The target is bifunctional PutA protein from Gammaproteobacteria.

Target sequence: MLCLADDENDLLIQLAAVLAVGSSAVWPETDISKPLRARLPKDVQARIKLIPDWTKDEVIFDAVLHHGDSDQLRAICQQIAQRSGAIVGVNGLSHGETNVPLERLVIERALSVNTAAAGGNASLMTIG

Starting nanobody binder, numbered sequentially like the target: EVQLVESGGGLVQTGGSLRLSCTASGSISSFVYMGWYRQVPGTQYELVAGIFSNGLTLYEDSVKGRFTISRDNAKNTLYLQMNSLKPEDTGMYYCAGVSLSAGGYSWGQGTQVTVSS

This is the structural model for those sequences.
């Protein structure tokens, strides 16, 4: 999942949701994201890929999480719409919001053919 | 498979305190991330607080300074200390854990917290 946020707290909220659905994070490499990744546990760091330019076609993601204002979200939606391949869902949140739609993310992960475990296991609050 | 069981919920007055506990059937040291989530029926689950295996924490803005998440690997228990409770904190509280080595995600059955005015 592509994770777009301007501060550490919003990146961690997004990361919590990514991990909760058994997925991996793509973080744009910034002066915020790079040192934050280094402060996480090593096996969590392995679930986070730092990318200099997420707009390049070789950067693969199945969904987008975005924290920010409506102008930022609109710009991101335009960039996503210009990419080749399948359209990915963009989930926009205001700064500090934690209402990440976990059920929708579980569905989007399953459609991405990600075979890492979690999604077929246990009593995740909706689909499991 | 690790099972999680929440306890410590109840009815409390505004301004009161509760301590939630989440006890695992196995070792919580295998969880790289644990969190407390809450839901009012008919709404989405929201993250309240999270803790990584190295002690890094995160909080929802509305609970910062009032709630404290902690984990005790020796007791296989995750805690949520809730102080200065408000009616808006009312909900079903769930404990969750992610194990990357087991490839699993675990949820508890929930404990009810009700804050009266």
């Amino acid at each position: 999942m592509l994770c777009l946020a301007d501060d550490e707290n919003d990146l961690l909220i997004q990361l919590a949701a990514v991990l909760a659905v058994g997925s991996s994070a793509v973080w744009p490499e910034t002066d915020i994201s790079k040192p934050l990744r280094a402060r996480l546990p090593k096996d969590v760091q392995a679930r986070i890929k730092l990318i200099p330019d997420w707009t390049k076609d070789e950067v693969i993601f199945d969904a987008v999480l975005h924290h920010g204002d409506s102008d930022q979200l609109r710009a991101i939606c335009q960039q996503i719409a210009q990419r080749s391949g399948a359209i990915v869902g963009v989930n926009g949140l205001s700064h500090g919001e934690t209402n990440v739609p976990l059920e929708r993310l579980v569905i989007e992960r399953a459609l991405s053919v990600n075979t890492a475990a979690a999604g077929g296991n246990a009593s995740l609050m909706t689909i499991g | 498979e690790v099972q999680l069981v929440e306890s410590g919920g109840g009815l409390v007055q505004t301004g009161g305190s509760l301590r939630l506990s989440c006890t695992a059937s196995g070792s919580i040291s295998s969880f790289v991330y644990m969190g407390w989530y809450r839901q009012v029926p008919g709404t989405q689950y929201e993250l309240v607080a999270g803790i990584f295996s190295n002690g890094l924490t995160l909080y929802e803005d509305s609970v910062k300074g009032r709630f404290t998440i902690s984990r005790d690997n020796a007791k296989n228990t995750l805690y949520l200390q809730m102080n200065s409770l408000k009616p808006e904190d009312t909900g079903m509280y769930y404990c969750a854990g992610v194990s990357l080595s087991a490839g699993g995600y675990s949820w508890g059955q929930g404990t009810q917290v009700t804050v009266s005015s």

All structures and binding effects here are predicted by computer, not measured.

Problem: In the binder, Val32 (CDR1) rests against target Val44, and Gly103 (CDR3) grazes target Ala117. True or false: p.Val32Leu with p.Gly103Tyr strengthens predicted binding.

Solution: False; predicted binding gets much weaker, so the starting binder remains the current lead. Leu32 adds contact with target Asp43, while Tyr103 only brushes target Gly22. Either larger side chain may fit poorly.

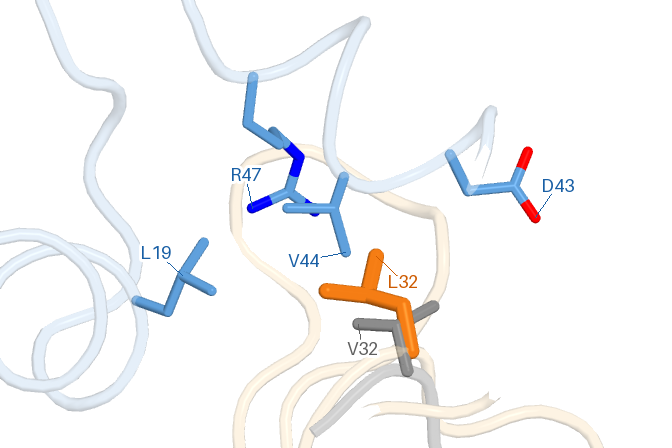
Binder p.Val32Leu near target Asp43 and Val44, with the old side chain gray, the new one orange and target residues blue. In every panel, a dashed line is a polar contact in that particular model; the text follows the consensus of the predictions, so the two can differ.

Problem: Binder Val32 touches target Val44, and Tyr105 (CDR3) lies against target Ala20. Do p.Val32Tyr and p.Tyr105Ile reduce predicted affinity?

Solution: Yes, predicted affinity decreases, and both are dropped. Ile105 keeps Ala20. Tyr32 adds target Leu19 and Asp43 and hydrogen-bonds to target Arg47, but binder Leu100 loses its packing there, perhaps displaced by the ring.

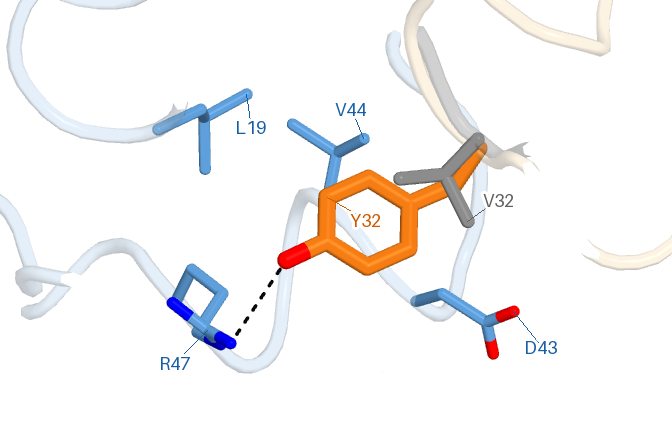
Binder p.Val32Tyr with target Leu19, Asp43, Val44 and Arg47.

Problem: Binder Leu56 (CDR2) contacts target Leu12 and Leu40, while Gly103 skims target Ala117. State whether p.Leu56Ile with p.Gly103Tyr is favourable or unfavourable for predicted binding.

Solution: Neither; it looks neutral, and the current lead stays. The binder shifts, Ile56 trades Leu12 for target Arg39, and Tyr103 finds no lasting partner. Since Tyr103 is tolerated here, Leu32 is the likelier culprit in the first design.

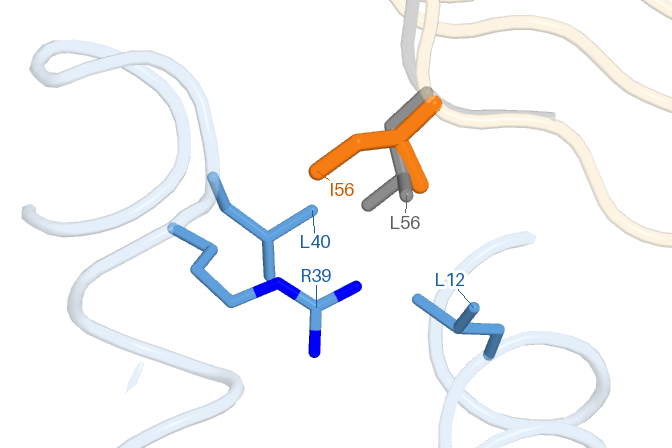
Binder p.Leu56Ile with target Leu12, Arg39 and Leu40.

Problem: In binder CDR3, Ala102 has no stable contact and Gly103 hardly reaches target Ala117. True or false: p.Ala102Arg with p.Gly103Pro strengthens predicted binding.

Solution: True, predicted binding improves, making this the current lead. Arg102 has no steady partner, and Pro103 only grazes target residues 20–22. However, the binder repositions: its Val98 gains target Ala20, and the backbones of Leu100 and Gly104 hydrogen-bond to target Arg47 and the Ala20 backbone, respectively. Proline may stiffen the loop usefully, though neither mutation is tested alone.

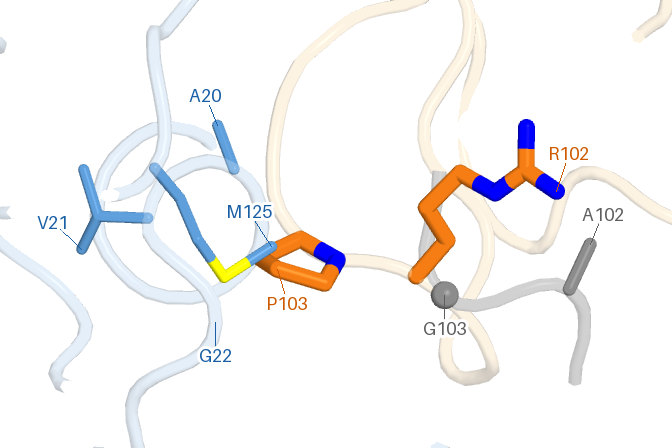
Binder p.Gly103Pro and p.Ala102Arg near target Ala20, Val21 and Gly22, with the old binder overlaid on the new pose.

Problem: Binder Val32 meets target Val44, and Pro103 brushes target Ala20, Val21 and Gly22. Do p.Val32Tyr and p.Pro103Ile reduce predicted affinity?

Solution: Yes, modelled affinity falls, and neither is kept. Tyr32 adds target Leu19 and Asp43, and Ile103 packs against Val21, but the binder moves and Leu100 loses its hydrogen bond to target Arg47. Loop shape may matter more than added contact.

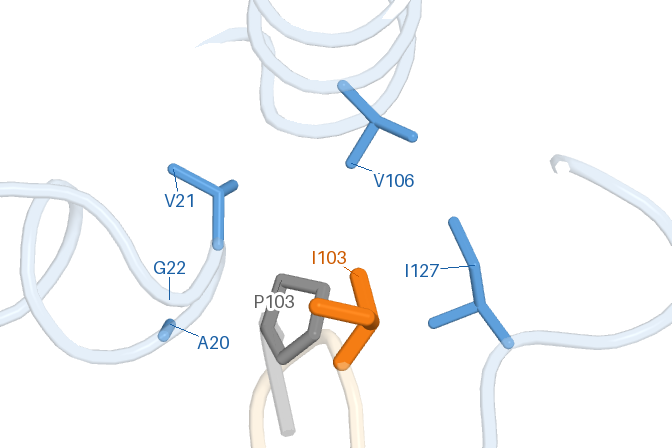
Binder p.Pro103Ile near target Ala20, Val21 and Gly22, with the old binder overlaid on the new pose.

Problem: Binder Ser53 (CDR2) grazes target Pro41, while Leu100 (CDR3) packs against target Asp43 and Arg47, hydrogen-bonding to the latter. State whether p.Ser53Val with p.Leu100Arg is favourable or unfavourable for predicted binding.

Solution: Strongly unfavourable in the prediction, so both are discarded. Val53 packs against Pro41, and Arg100 forms a salt bridge with Asp43 but abandons Arg47. As the binder shifts, its Phe52 loses Pro41 and Leu56 loses target Leu12. An exposed charge pair probably cannot repay these losses.

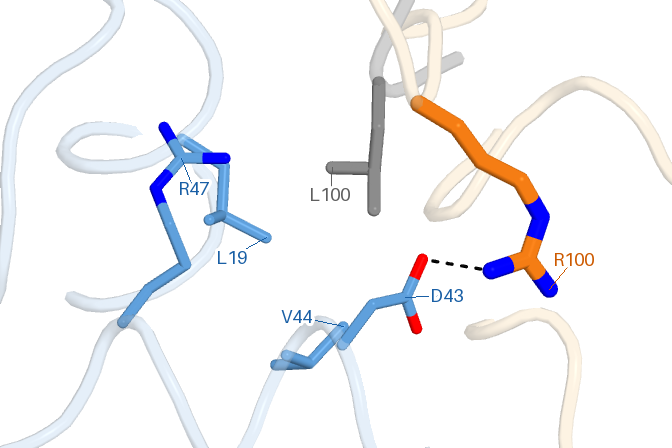
Binder p.Leu100Arg with target Asp43 and Arg47.

Problem: Binder Val32 touches target Val44, and Tyr105 covers target Ala20 and Leu102. True or false: p.Val32Ile with p.Tyr105Gly strengthens predicted binding.

Solution: False; computed binding gets weaker, and the current lead stands. Ile32 adds target Leu19, but Gly105 has no side chain to cover Ala20, and binder Leu100 loses its hydrogen bond. Lost packing and a looser loop may both contribute.

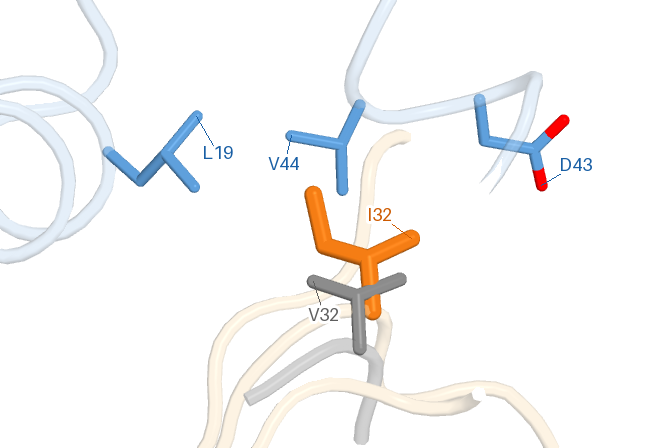
Binder p.Val32Ile with target Leu19, Asp43 and Val44.

Problem: Binder Tyr33 (CDR1) rests on target Ala16, while Phe52 (CDR2) contacts target Leu12, Leu15, Leu40, Pro41 and Val44. Do p.Tyr33Phe and p.Phe52Tyr reduce predicted affinity?

Solution: No, predicted affinity increases, and this becomes the current lead. Phe33 keeps Ala16. Tyr52 gives up Pro41 and Val44 but packs against Ala16 and hydrogen-bonds to the Leu12 and Ala16 backbone. In the shifted pose, binder Asp61 also makes a backbone hydrogen bond with target Gly96. The new hydroxyl plausibly anchors the ring within a greasy patch, although Phe33 may contribute.

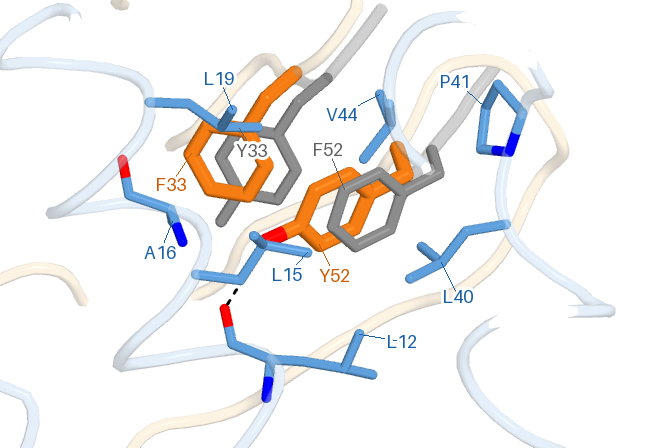
Binder p.Phe52Tyr and p.Tyr33Phe with target Leu12, Leu15, Ala16 and Leu40.

Problem: Binder Asn54 (CDR2) hydrogen-bonds to the target Arg39 backbone and touches Leu40 and Pro41, while Gly104 bonds backbone to backbone with target Ala20. State whether p.Asn54Val with p.Gly104His is favourable or unfavourable for predicted binding.

Solution: Unfavourable in the model; neither is retained. Val54 preserves the packing and His104 meets target Gly22, but both hydrogen bonds vanish. Valine's side chain cannot replace asparagine's polar amide, which may explain part of the decline.

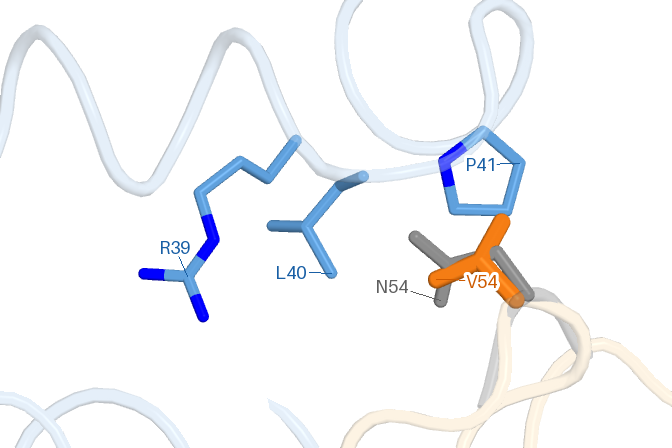
Binder p.Asn54Val with target Arg39, Leu40 and Pro41.

Problem: Binder Thr57 (CDR2) skims target Asn9 and Leu12, and Pro103 skims target residues 20–22 and Ala117. True or false: p.Thr57Leu with p.Pro103Thr strengthens predicted binding.

Solution: False; predicted binding weakens sharply, and both are dropped. Leu57 only brushes Leu12, and Thr103 grazes target Val21 and Ala122. The binder moves, and its Tyr52 loses packing against target Ala16. These small changes explain little, though losing proline may relax CDR3.

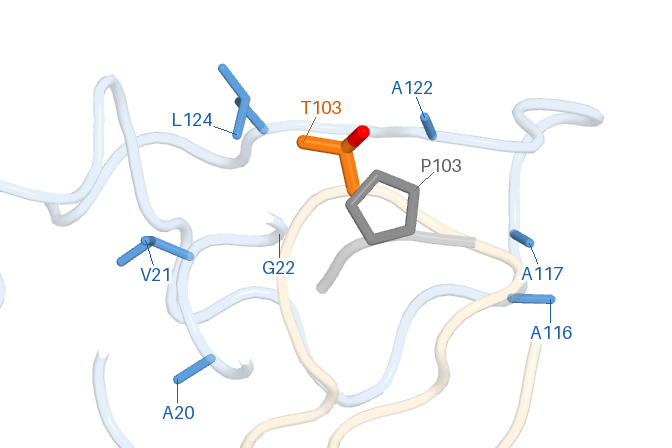
Binder p.Pro103Thr near target Ala20, Val21, Gly22 and Ala122.

Problem: Binder Thr57 lightly touches target Asn9 and Leu12, while Tyr105 covers target Ala20 and Leu102. Do p.Thr57Leu and p.Tyr105Val reduce predicted affinity?

Solution: Yes, expected affinity decreases, leaving the current lead unchanged. Leu57 gains nothing, and Val105 retains only Ala20. Binder Tyr52 again loses its packing against target Ala16, so Leu57, common to both designs, may disturb CDR2.

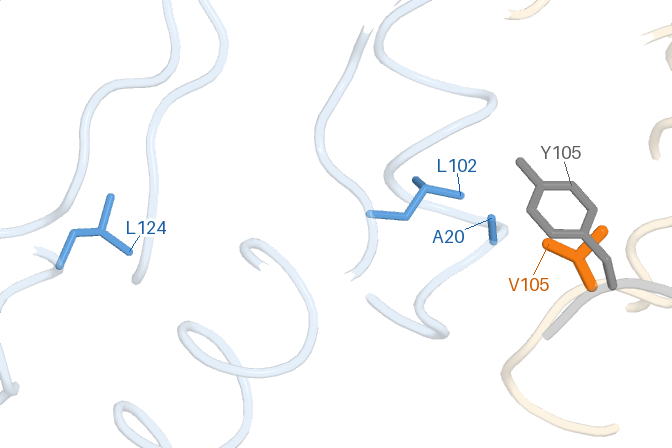
Binder p.Tyr105Val with target Ala20 and Leu102.

Problem: Binder Thr57 grazes target Asn9 and Leu12, and Gly104 hydrogen-bonds to target Ala20. State whether p.Thr57Lys with p.Gly104Arg is favourable or unfavourable for predicted binding.

Solution: Neither; the prediction looks neutral, and neither is adopted. Lys57 stays peripheral. Arg104 loses the hydrogen bond and nears the like-charged target Arg47, but its packing against target Gly22, and that of binder Tyr105 against target Ile127, may compensate.

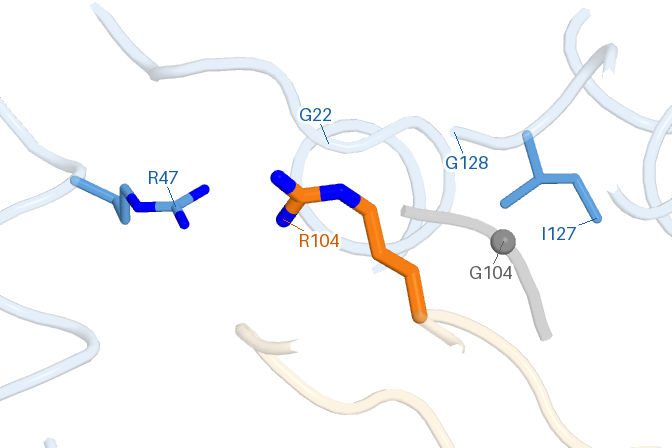
Binder p.Gly104Arg near target Gly22 and Arg47, with the old binder overlaid on the new pose.

Problem: In binder CDR2, Leu56 contacts target Arg39 and Leu40, and Leu58 contacts target Leu12 and Ile13. True or false: p.Leu56Thr with p.Leu58Lys strengthens predicted binding.

Solution: False; predicted binding is far weaker, and both are rejected. No reliable binding arrangement emerges, so the new contacts are unknown. Polar and charged side chains probably suit this largely hydrophobic surface poorly.

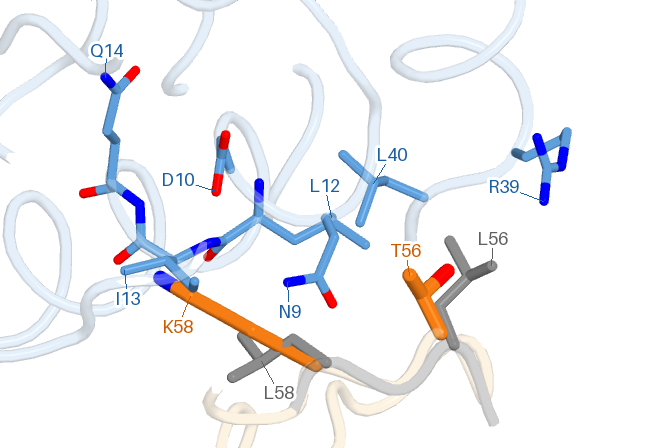
Binder p.Leu58Lys and p.Leu56Thr near target Leu12, Ile13, Arg39 and Leu40, with the variant overlaid on the earlier pose.

Problem: Binder Phe33 rests on target Ala16, and Val98 (CDR3) on target Leu19 and Ala20. Do p.Phe33Leu and p.Val98Trp reduce predicted affinity?

Solution: Yes, computed affinity drops, and the current lead holds. Leu33 keeps Ala16, but Trp98 retains only Leu19, and the backbone hydrogen bonds of binder Leu100 and Gly104 disappear. The bulky indole may push CDR3 away.

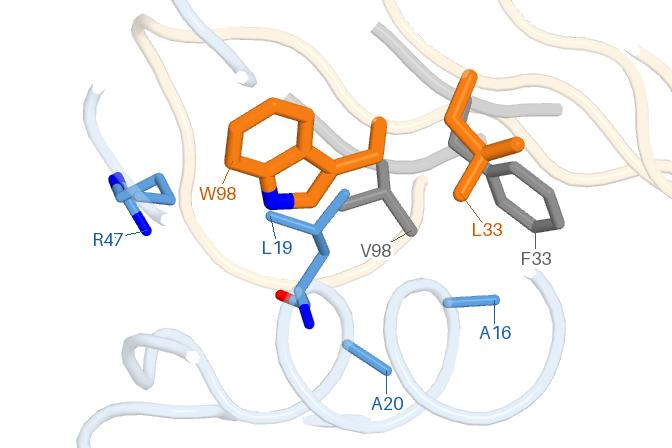
Binder p.Val98Trp and p.Phe33Leu with target Ala16, Leu19, Ala20 and Arg47.

Problem: Binder Leu58 contacts target Leu12 and Ile13, while Tyr105 covers target Ala20 and Leu102. State whether p.Leu58Pro with p.Tyr105Leu is favourable or unfavourable for predicted binding.

Solution: Favourable in the prediction, and both are kept. Pro58 holds only Leu12, and Leu105 only Ala20. The binder resettles: its Leu56 regains Leu12, and Glu46 packs against target Asn99 as Gln44 loses a hydrogen bond there. Better seating may outweigh the lost contacts, but neither mutation can be credited alone.

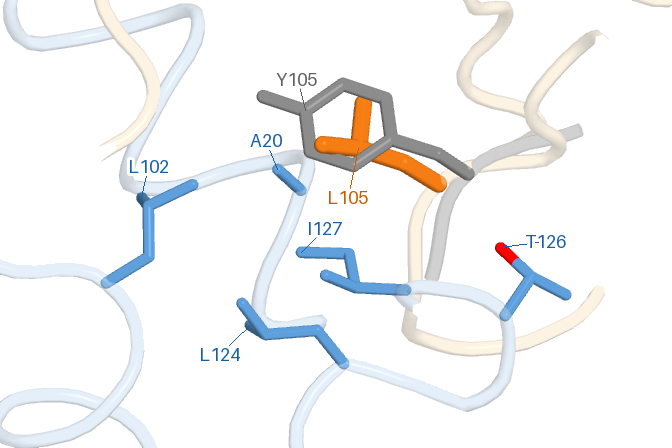
Binder p.Tyr105Leu with target Ala20 and Leu102.

This last design is the best overall, with a confidently modelled interface and far better predicted binding than the start. It carries p.Tyr33Phe, p.Phe52Tyr, p.Leu58Pro, p.Ala102Arg, p.Gly103Pro and p.Tyr105Leu.

Final sequence: EVQLVESGGGLVQTGGSLRLSCTASGSISSFVFMGWYRQVPGTQYELVAGIYSNGLTPYEDSVKGRFTISRDNAKNTLYLQMNSLKPEDTGMYYCAGVSLSRPGLSWGQGTQVTVSS

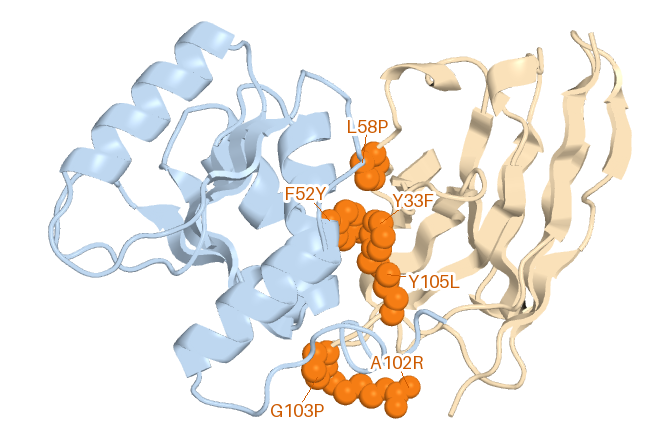
The whole final complex, with the target pale blue, the binder pale orange and side chains that differ from the start as orange spheres.

The predictions favour nonpolar cover for the target helix spanning Leu12 to Ala20 and for nearby Leu40 and Val44. In the binder, that means valines at 32 and 98, phenylalanine at 33, and nonpolar side chains at 56, 58 and 105. Tyr52 and Asn54 supply hydrogen bonds to the target backbone, while framework Leu47 and Asp61 hold target Thr98 and Gly96. In CDR3, the predictions favour Pro103, with Leu100 and Gly104 bonding to target Arg47 and Ala20.

Although mutations come only in pairs, the predictions argue against extra bulk at binder 32 or 98, valine at 54, leucine at 57, polar replacements at 56 and 58 together, and trading the Leu100 contacts for a salt bridge.